The target was the DnrO protein from Terasakiella: MRIYPMFTKTKIASALLAAGLFFGVTNLSFAADHHSHGEQTMVEAKLNAGQKWKGDKHLRKSMGAIRTSINTRLGEIHENRLPSDEYKKLANEIQTQIDYMVENCNLPEAEDEQLHIILNPIFEGVSEMETGKNERAGAVKVVKVYNAYGKYFEDSNWAPLGK

The starting design was a 66-residue minibinder: SRAEAARRQEEELARLLQFFVDRGSMTAEEREGLLAEFRRLAAEGAPPPPFLRFFRDTLRELRAAA

Modelled complex:
């Protein structure tokens, strides 16, 4: 019964303070190194009863920007000559667009779920590029997800990225 | 089981939110607040809310209370 009023304002502030008191003691699962199951995320994506999801203008804008960032570098990625600092720059550009999507997209529940499925492997690819481990594989992962995105969402500016 | 599924979902959420903390788009306190709200909903037996809506709405509330 106390869940709703206590959560909205005072409880959030109190929970943060209480959580601060317990963080160092009760959070004993800090040793969990766990593989993400995001590599199967694209298998879980679905169409809207056989049709593409509509999306919104914010999704299309951000995915277009992601496409441009990758496409500008794609030749050097394929030839395995893109420098590590360019992979970090690419990762930052993509993450900026993910931040934009999270802050601005207002999708119906079913579309929100589908976008979440697509975003998971993008997060993984960005992390791989940013950390400097498996940079090229991380970029290829984002290419594959971008190409899949256009098969599930309506986007008139979508065009597949090259091999 | 449902308890195991909720724990796995929380672990996946925790890793996902770490990307935002590492980039500076979210504070460590905000990440813990989102996880606390996820745990609260799971303890109530509620179905998980849509991810982007949950994320944005909860983060806005945490920031408004700060």
């Amino acid at each position: 019964m106390r869940i709703y009023p206590m959560f909205t304002k005072t409880k959030i502030a109190s929970a943060l303070l209480a959580a601060g008191l317990f963080f160092g003691v009760t959070n004993l699962s800090f040793a969990a190194d766990h593989h993400s199951h995001g590599e199967q995320t694209m298998v879980e994506a679905k169409l809207n009863a056989g049709q593409k999801w509509k999306g919104d203008k914010h999704l299309r804008k951000s995915m277009g920007a992601i496409r441009t960032s990758i496409n500008t570098r794609l030749g050097e990625i394929h030839e395995n000559r893109l420098p590590s600092d360019e992979y970090k720059k690419l990762a930052n550009e993509i993450q900026t667009q993910i931040d934009y999507m999270v802050e601005n997209c207002n999708l119906p529940e079913a579309e929100d779920e589908q976008l979440h499925i697509i975003l998971n492997p993008i997060f993984e690819g960005v992390s791989e590029m940013e950390t400097g481990k498996n940079e090229r594989a991380g970029a290829v992962k984002v290419v594959k997800v971008y190409n899949a995105y256009g098969k599930y969402f309506e986007d008139s500016n979508w065009a597949p990225l090259g091999k | 089981s449902r308890a195991e599924a909720a724990r796995r979902q929380e672990e996946e959420l925790a890793r996902l939110l770490q990307f935002f903390v590492d980039r500076g788009s979210m504070t460590a306190e905000e990440r813990e607040g989102l996880l606390a709200e996820f745990r609260r909903l799971a303890a109530e037996g509620a179905p998980p809310p849509p991810f982007l809506r949950f994320f944005r709405d909860t983060l806005r509330e945490l920031r408004a209370a700060a």

Every structure and binding effect described here was predicted by computation rather than measured.

The way I see it, L52K was a loss for predicted binding. It put a charged side chain in place of a hydrophobic one in the binder's third helix. Neither this mutant nor its parent, the starting design, could be placed reliably on the target, so no contact explained the loss. Leu52 stayed.

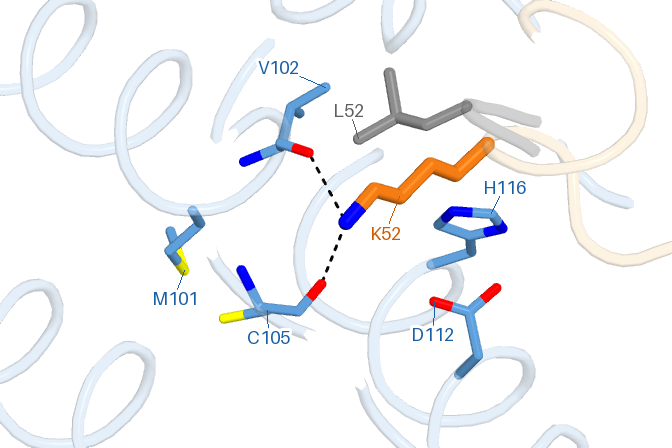
L52K near target Met101, Val102 and Asp112, with the old binder laid onto the new pose, the old side chain gray, the new one orange and target residues blue. These views use one predicted model apiece and draw its polar contacts as dashes; the text follows the consensus of the predictions, so the two can differ.

E29L+F51S+L62V: a worse binder in the prediction. The changes removed a charge from helix 2 and trimmed two hydrophobic side chains in helix 3. The binding mode remained uncertain and the blame could not be divided, so all three were set aside.

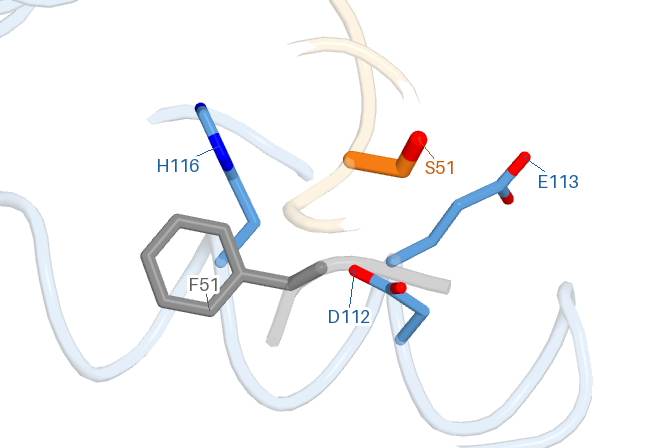
F51S beside target Asp112, Glu113 and His116.

When R15E was assessed, the modelled binder underperformed the parent. This reversed a charge in helix 1, again without giving a trustworthy complex from which to read a cause. The starting design remained the parent.

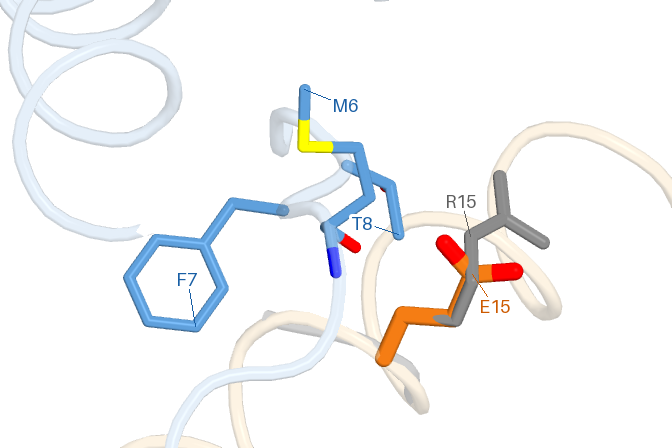
R15E near target Met6, Phe7 and Thr8, with the old binder laid onto the new pose.

What A5E+Q9Y+L16E produced was far tighter predicted binding, and the binder now took a definite place on the target. Of these helix 1 residues, Glu5 and Tyr9 made no lasting contact, whereas Glu16 hydrogen-bonded to target His116 and Asn120 and lay against His116 and Phe123. A carboxylate can accept hydrogen bonds that leucine cannot, which made L16E the likeliest contributor, although it was not tested alone. This mutant became the parent.

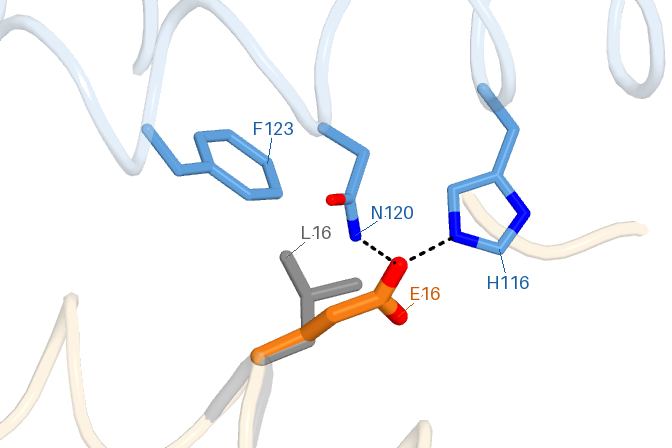
L16E with target His116, Asn120 and Phe123, the old binder superimposed on the new pose.

The predicted interface for A6Y+Y9I+A42V was far worse than the parent's, and the binder's placement became uncertain again. Ala6 and Tyr9 in its first helix and Ala42 in its second had made no stable contact with the target, so the contacts did not account for the drop. None of the changes was kept.

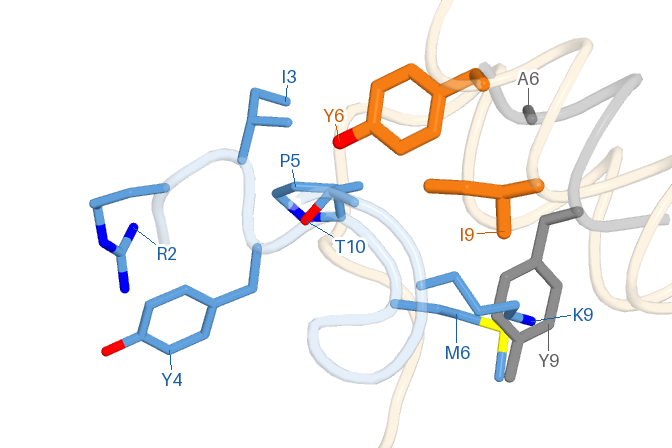
Y9I and A6Y near target residues including Tyr4, Pro5 and Met6.

As I read it, R23Q was a large loss for predicted binding. In the parent, Arg23 of helix 1 hydrogen-bonded to target Gln95 and rested against Gln95 and Glu130, while the mutant had no dependable pose. Glutamine can still hydrogen-bond, but it is shorter and neutral, and probably suited this spot beside an acidic residue less well. Arg23 was retained.

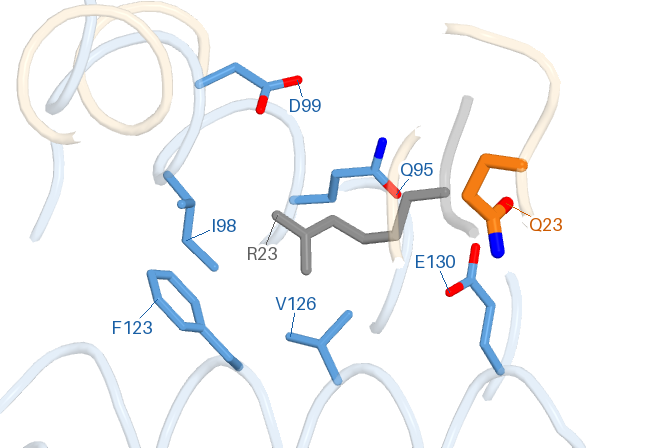
R23Q laid onto the parent's pose, near target Gln95, Asp99 and Glu130.

F55V: a better binder, by prediction. This helix 3 position packed against target Val102 both before and after, but the pose shifted. Binder Arg56 gained packing on Val102 and binder Tyr9 on target Phe7, while the salt bridge from binder Arg15 to target Glu124 was lost. The smaller side chain may have let the helix settle more comfortably while preserving the hydrophobic contact. F55V was carried into the parent.

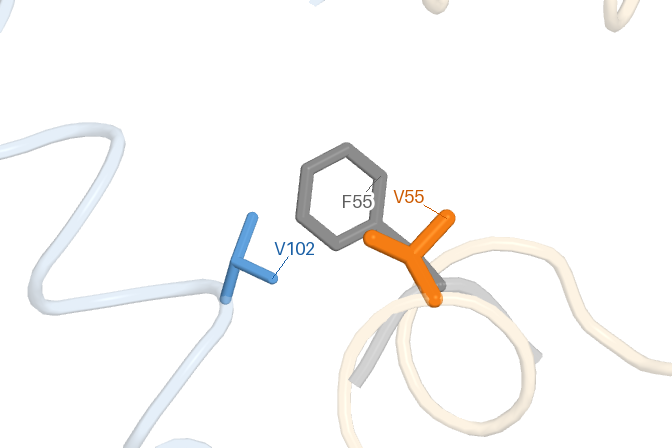
F55V beside target Val102.

On assessment, R23K fell far short of the parent in predicted binding. Lysine packed against target Gln95 as arginine had, but the binder moved and its Tyr9 left target Phe7. Positive charge alone was evidently not enough, perhaps because lysine lacks arginine's reach and broad, flat guanidinium group. The change was dropped.

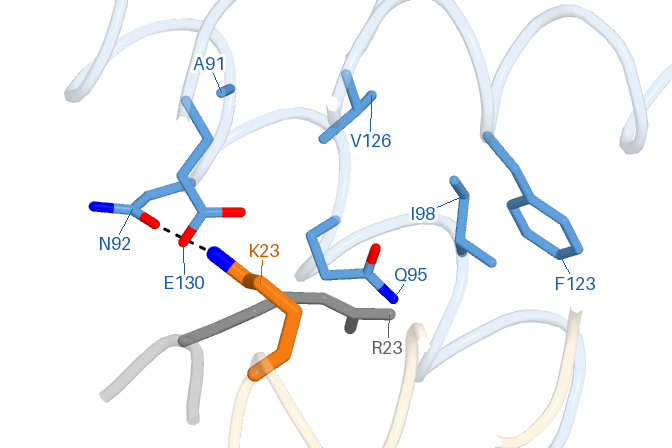
R23K among target residues including Asn92, Gln95 and Glu130.

What E12M+E16F+S25T gave was much weaker computed binding, in a different pose. In helix 1, Glu12 had only grazed target Asn120, and Met12 lay against target His116 instead. Binder Phe16 packed on target Phe123 but gave up the hydrogen bond that Glu16 had made to His116. In the binder's loop, Ser25 had hydrogen-bonded to target Asp99, whereas Thr25 found no regular partner. Hydrophobic packing seemed a poor exchange for those polar bonds, though no single change could be blamed. The parent stood.

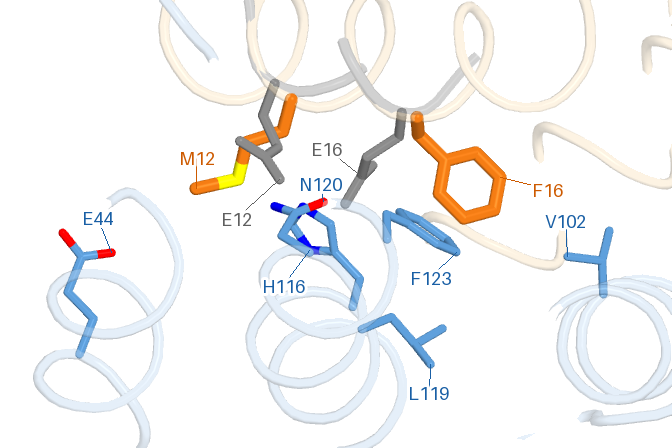
E16F and E12M near target His116, Asn120 and Phe123, with the old binder laid onto the new pose.

With F51L, the modelled interface was much poorer than the parent's. Phe51 in helix 3 had packed against target His116 and made a backbone hydrogen bond to target Asp112, and the mutant could not be docked with confidence. Since leucine offers the same backbone, the loss suggested that the aromatic ring helped to seat this end of the helix. Phe51 stayed.

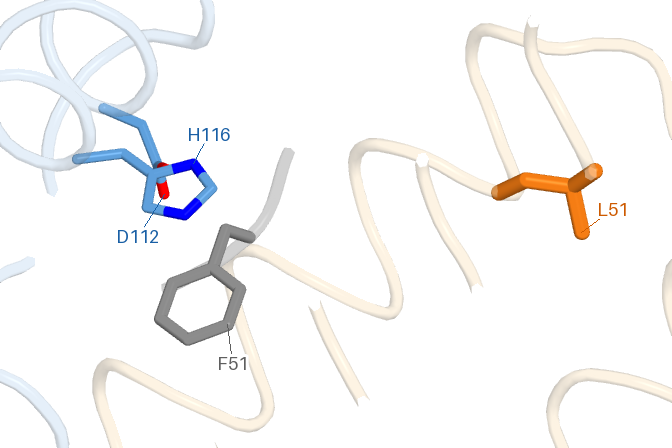
F51L laid onto the parent's pose, beside target Asp112 and His116.

To my eye, E5L+F19L+P48Y was a heavy loss for predicted binding, leaving no well-defined complex. Binder Glu5 and the loop residue Pro48 had made no consistent contact, but Phe19 in helix 1 had lain against target Phe123, Glu124 and Ser127. Removing that ring was a plausible cause, although replacing a proline could also have altered the loop. The changes were discarded.

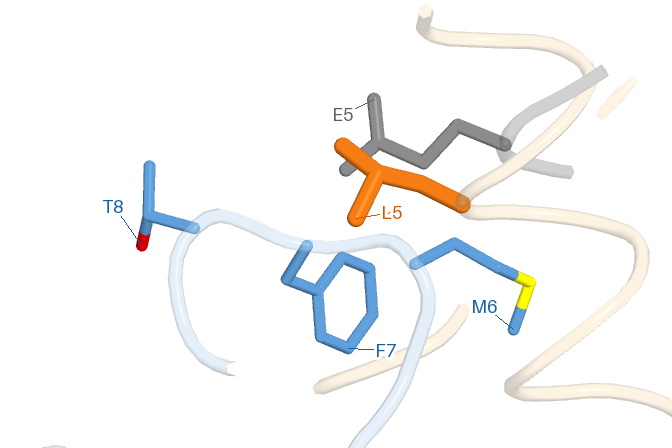
E5L laid onto the parent's pose, near target Met6, Phe7 and Thr8.

E4I+Y9W+R56M: a far worse binder as modelled, with no reliable placement. Binder Glu4 had had no steady partner, and Tyr9 had touched target Phe7. Arg56 in helix 3 had packed on target Val102 and Glu103 and hydrogen-bonded to the backbone of Cys105. A methionine side chain cannot donate that bond, but its effect was not separated from those of the other changes. The parent was kept.

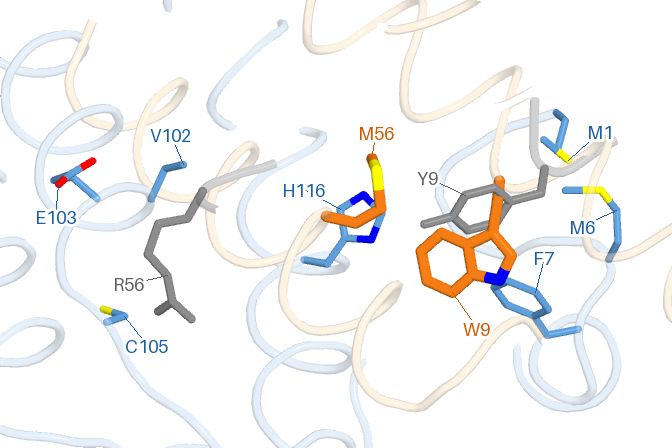
Y9W and R56M laid onto the parent's pose, near target Phe7, Val102, Glu103 and Cys105.

Assessed against the parent, R23H underperformed badly in the prediction and was rejected. Where arginine had packed on target Gln95, histidine left the binder without a settled position. Its short, mostly neutral ring probably replaced neither the length nor the charge of arginine.

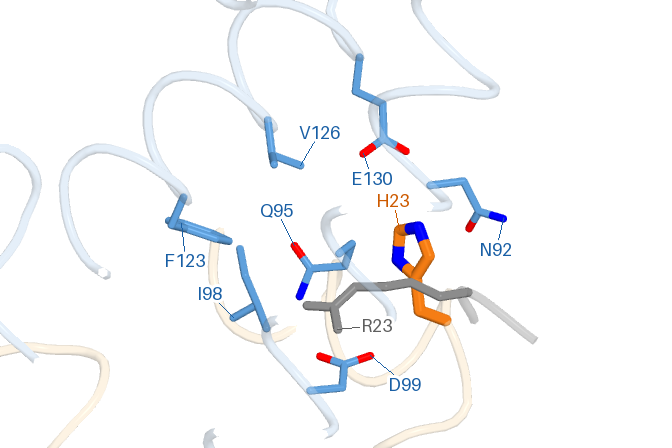
R23H among target residues including Asn92, Gln95 and Glu130.

What L52K produced in the current parent was far weaker predicted binding. Leu52 had sat against target Val102, Asp112, Leu115 and Leu119, a largely hydrophobic patch. Lysine kept the backbone hydrogen bond to Asp112, added a salt bridge to it and touched target Cys105, but lost Leu119. As the pose shifted, binder Arg53 lost its backbone bond to Asp112, Arg56 its packing on Val102, and Arg60 its bond to the backbone of target Glu103. The new salt bridge apparently could not pay for placing a charge in this patch and unsettling helix 3, so Leu52 stayed.

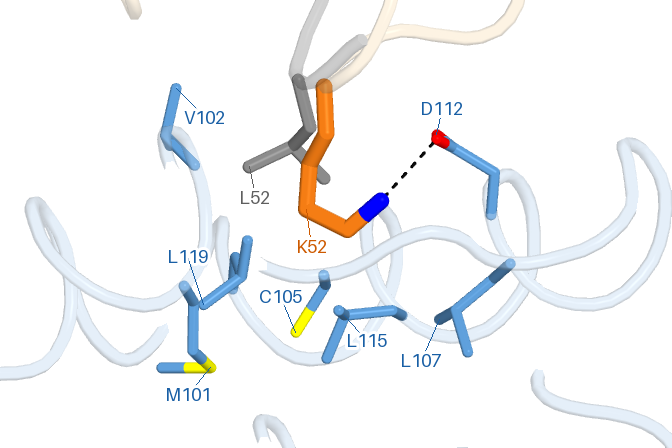
L52K with target Val102, Cys105, Asp112, Leu115 and Leu119.

The computed interface for R23N was far inferior to the parent's. The mutant had no convincing pose, and asparagine was presumably too short to stand in for arginine against target Gln95. As with glutamine, polarity did not suffice, and the change was not kept.

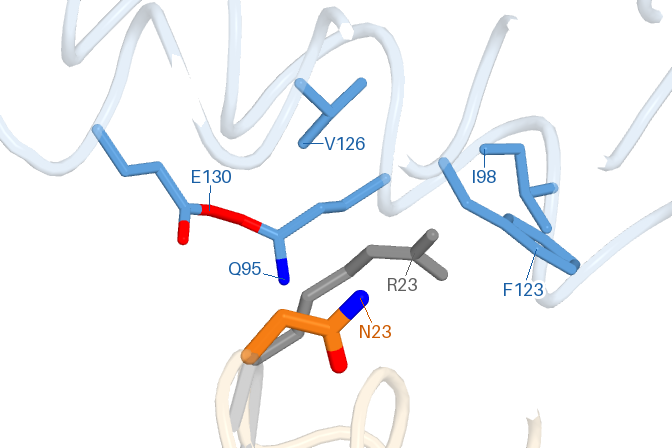
R23N laid onto the parent's pose, near target Gln95, Val126 and Glu130.

The way I see it, E5D+R7E+R8H was a major loss for predicted binding. None of the three original helix 1 residues had held a stable contact with the target, yet the binding mode became uncertain. The added negative charge may have mattered, but the contacts offered no explanation. The parent was unchanged.

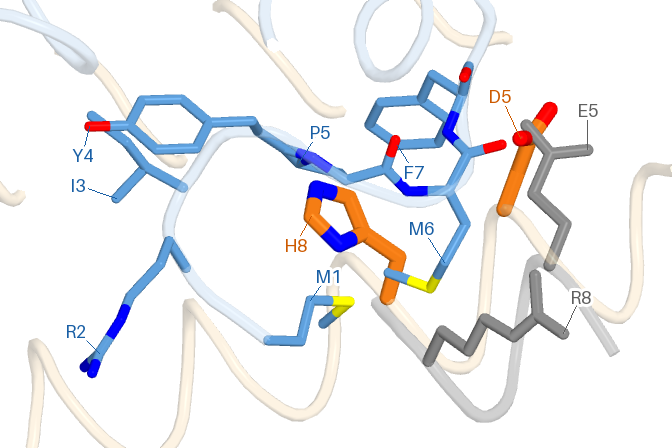
E5D and R8H laid onto the parent's pose, near target Met1 through Phe7.

Y9S+F19S+F51V: a much worse binder by computation, with no clear pose. Three aromatic binder residues were removed together: Tyr9 from target Phe7, Phe19 from target Phe123, Glu124 and Ser127, and Phe51 from target His116. Small side chains probably could not cover these surfaces, which agreed with the F51L result, though each change's share was unknown. None went forward.

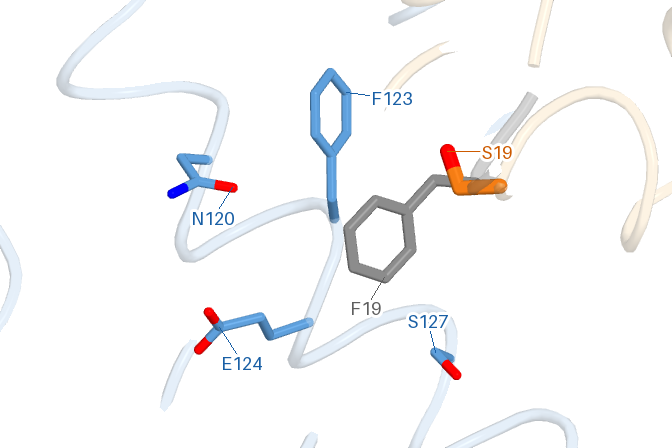
F19S laid onto the parent's pose, beside target Asn120, Phe123, Glu124 and Ser127.

When R8N was assessed, the binder outperformed the parent in predicted binding. Neither arginine nor asparagine at this helix 1 position held on to the target. The pose shifted, however, and binder Arg23 gained a hydrogen bond to target Asn92 and a salt bridge with target Glu130, while binder Tyr9 left target Phe7. The benefit therefore looked indirect, and the contacts did not show how the change caused the shift. R8N joined the parent.

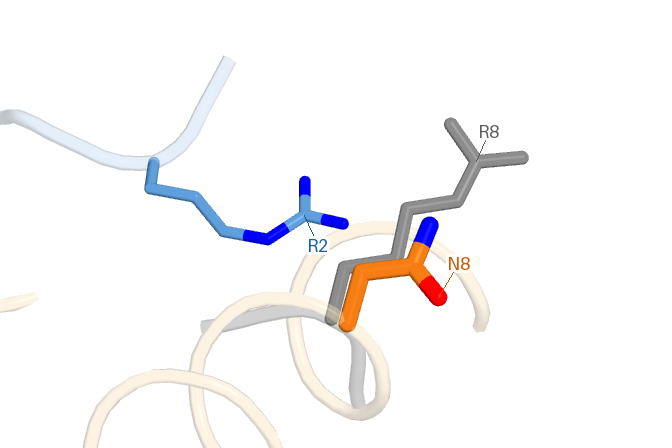
R8N near target Arg2, with the old binder laid onto the new pose.

What E16R brought was far weaker predicted binding. Binder Glu16 had hydrogen-bonded to target His116 and packed against His116 and Phe123, whereas arginine gave no credible complex. Together with the leucine and phenylalanine variants, this suggested that the site favored a hydrogen-bond acceptor, probably an acidic one. Glu16 was retained.

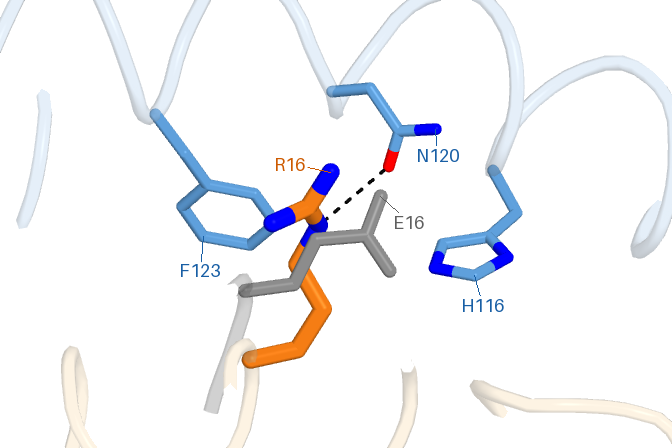
E16R beside target His116, Asn120 and Phe123.

The best design overall carried A5E+R8N+Q9Y+L16E+F55V, had a confidently modelled interface and was predicted to bind far better than the start: SRAEEARNYEEELARELQFFVDRGSMTAEEREGLLAEFRRLAAEGAPPPPFLRFVRDTLRELRAAA

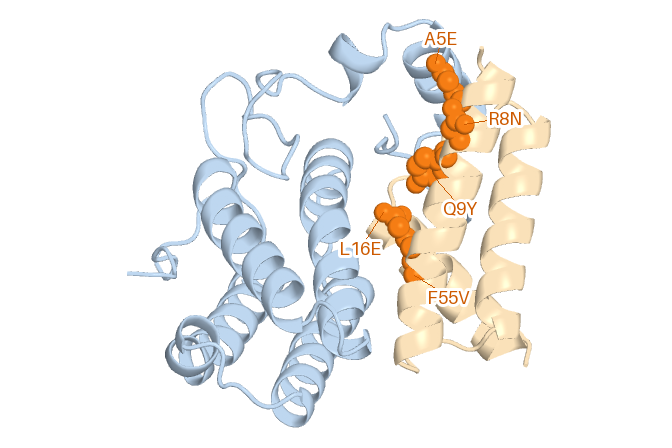
The whole final complex, with the target pale blue, the binder pale orange and the side chains that differ from the start as orange spheres.

Against DnrO, the predictions favored a binder that engaged through helices 1 and 3, with hydrophobic packing flanked by specific polar bonds. On helix 1, they favored glutamate at position 16 for target His116, and arginine at 23 for target Asn92, Gln95 and Glu130. Phenylalanine at 19 covered target Phe123, Glu124 and Ser127, although it was only ever replaced alongside other changes. Binder Phe20, which was never varied, packed on target Ile98, Val102 and Phe123, while binder Glu12 and Ser25 hydrogen-bonded to target Asn120 and Asp99, respectively.

On helix 3, the predictions favored phenylalanine at 51 against target His116 and Phe123, leucine at 52 against target Met101, Leu115 and Leu119, and valine over phenylalanine at 55 against target Val102. The backbone of binder residues 51 to 53 hydrogen-bonded to target Asp112. Binder Arg56 and Arg60 reached the target backbone at Cys105 and Glu103, with Arg60 also forming a salt bridge to Glu103.

The predictions argued against lysine, glutamine, histidine or asparagine at binder position 23, arginine and probably hydrophobic residues at 16, loss of the ring at 51 and probably at 19, and lysine at 52 even when it formed a salt bridge. They also gave no reason to treat positions outside the interface as free, since changes there moved predicted binding in both directions.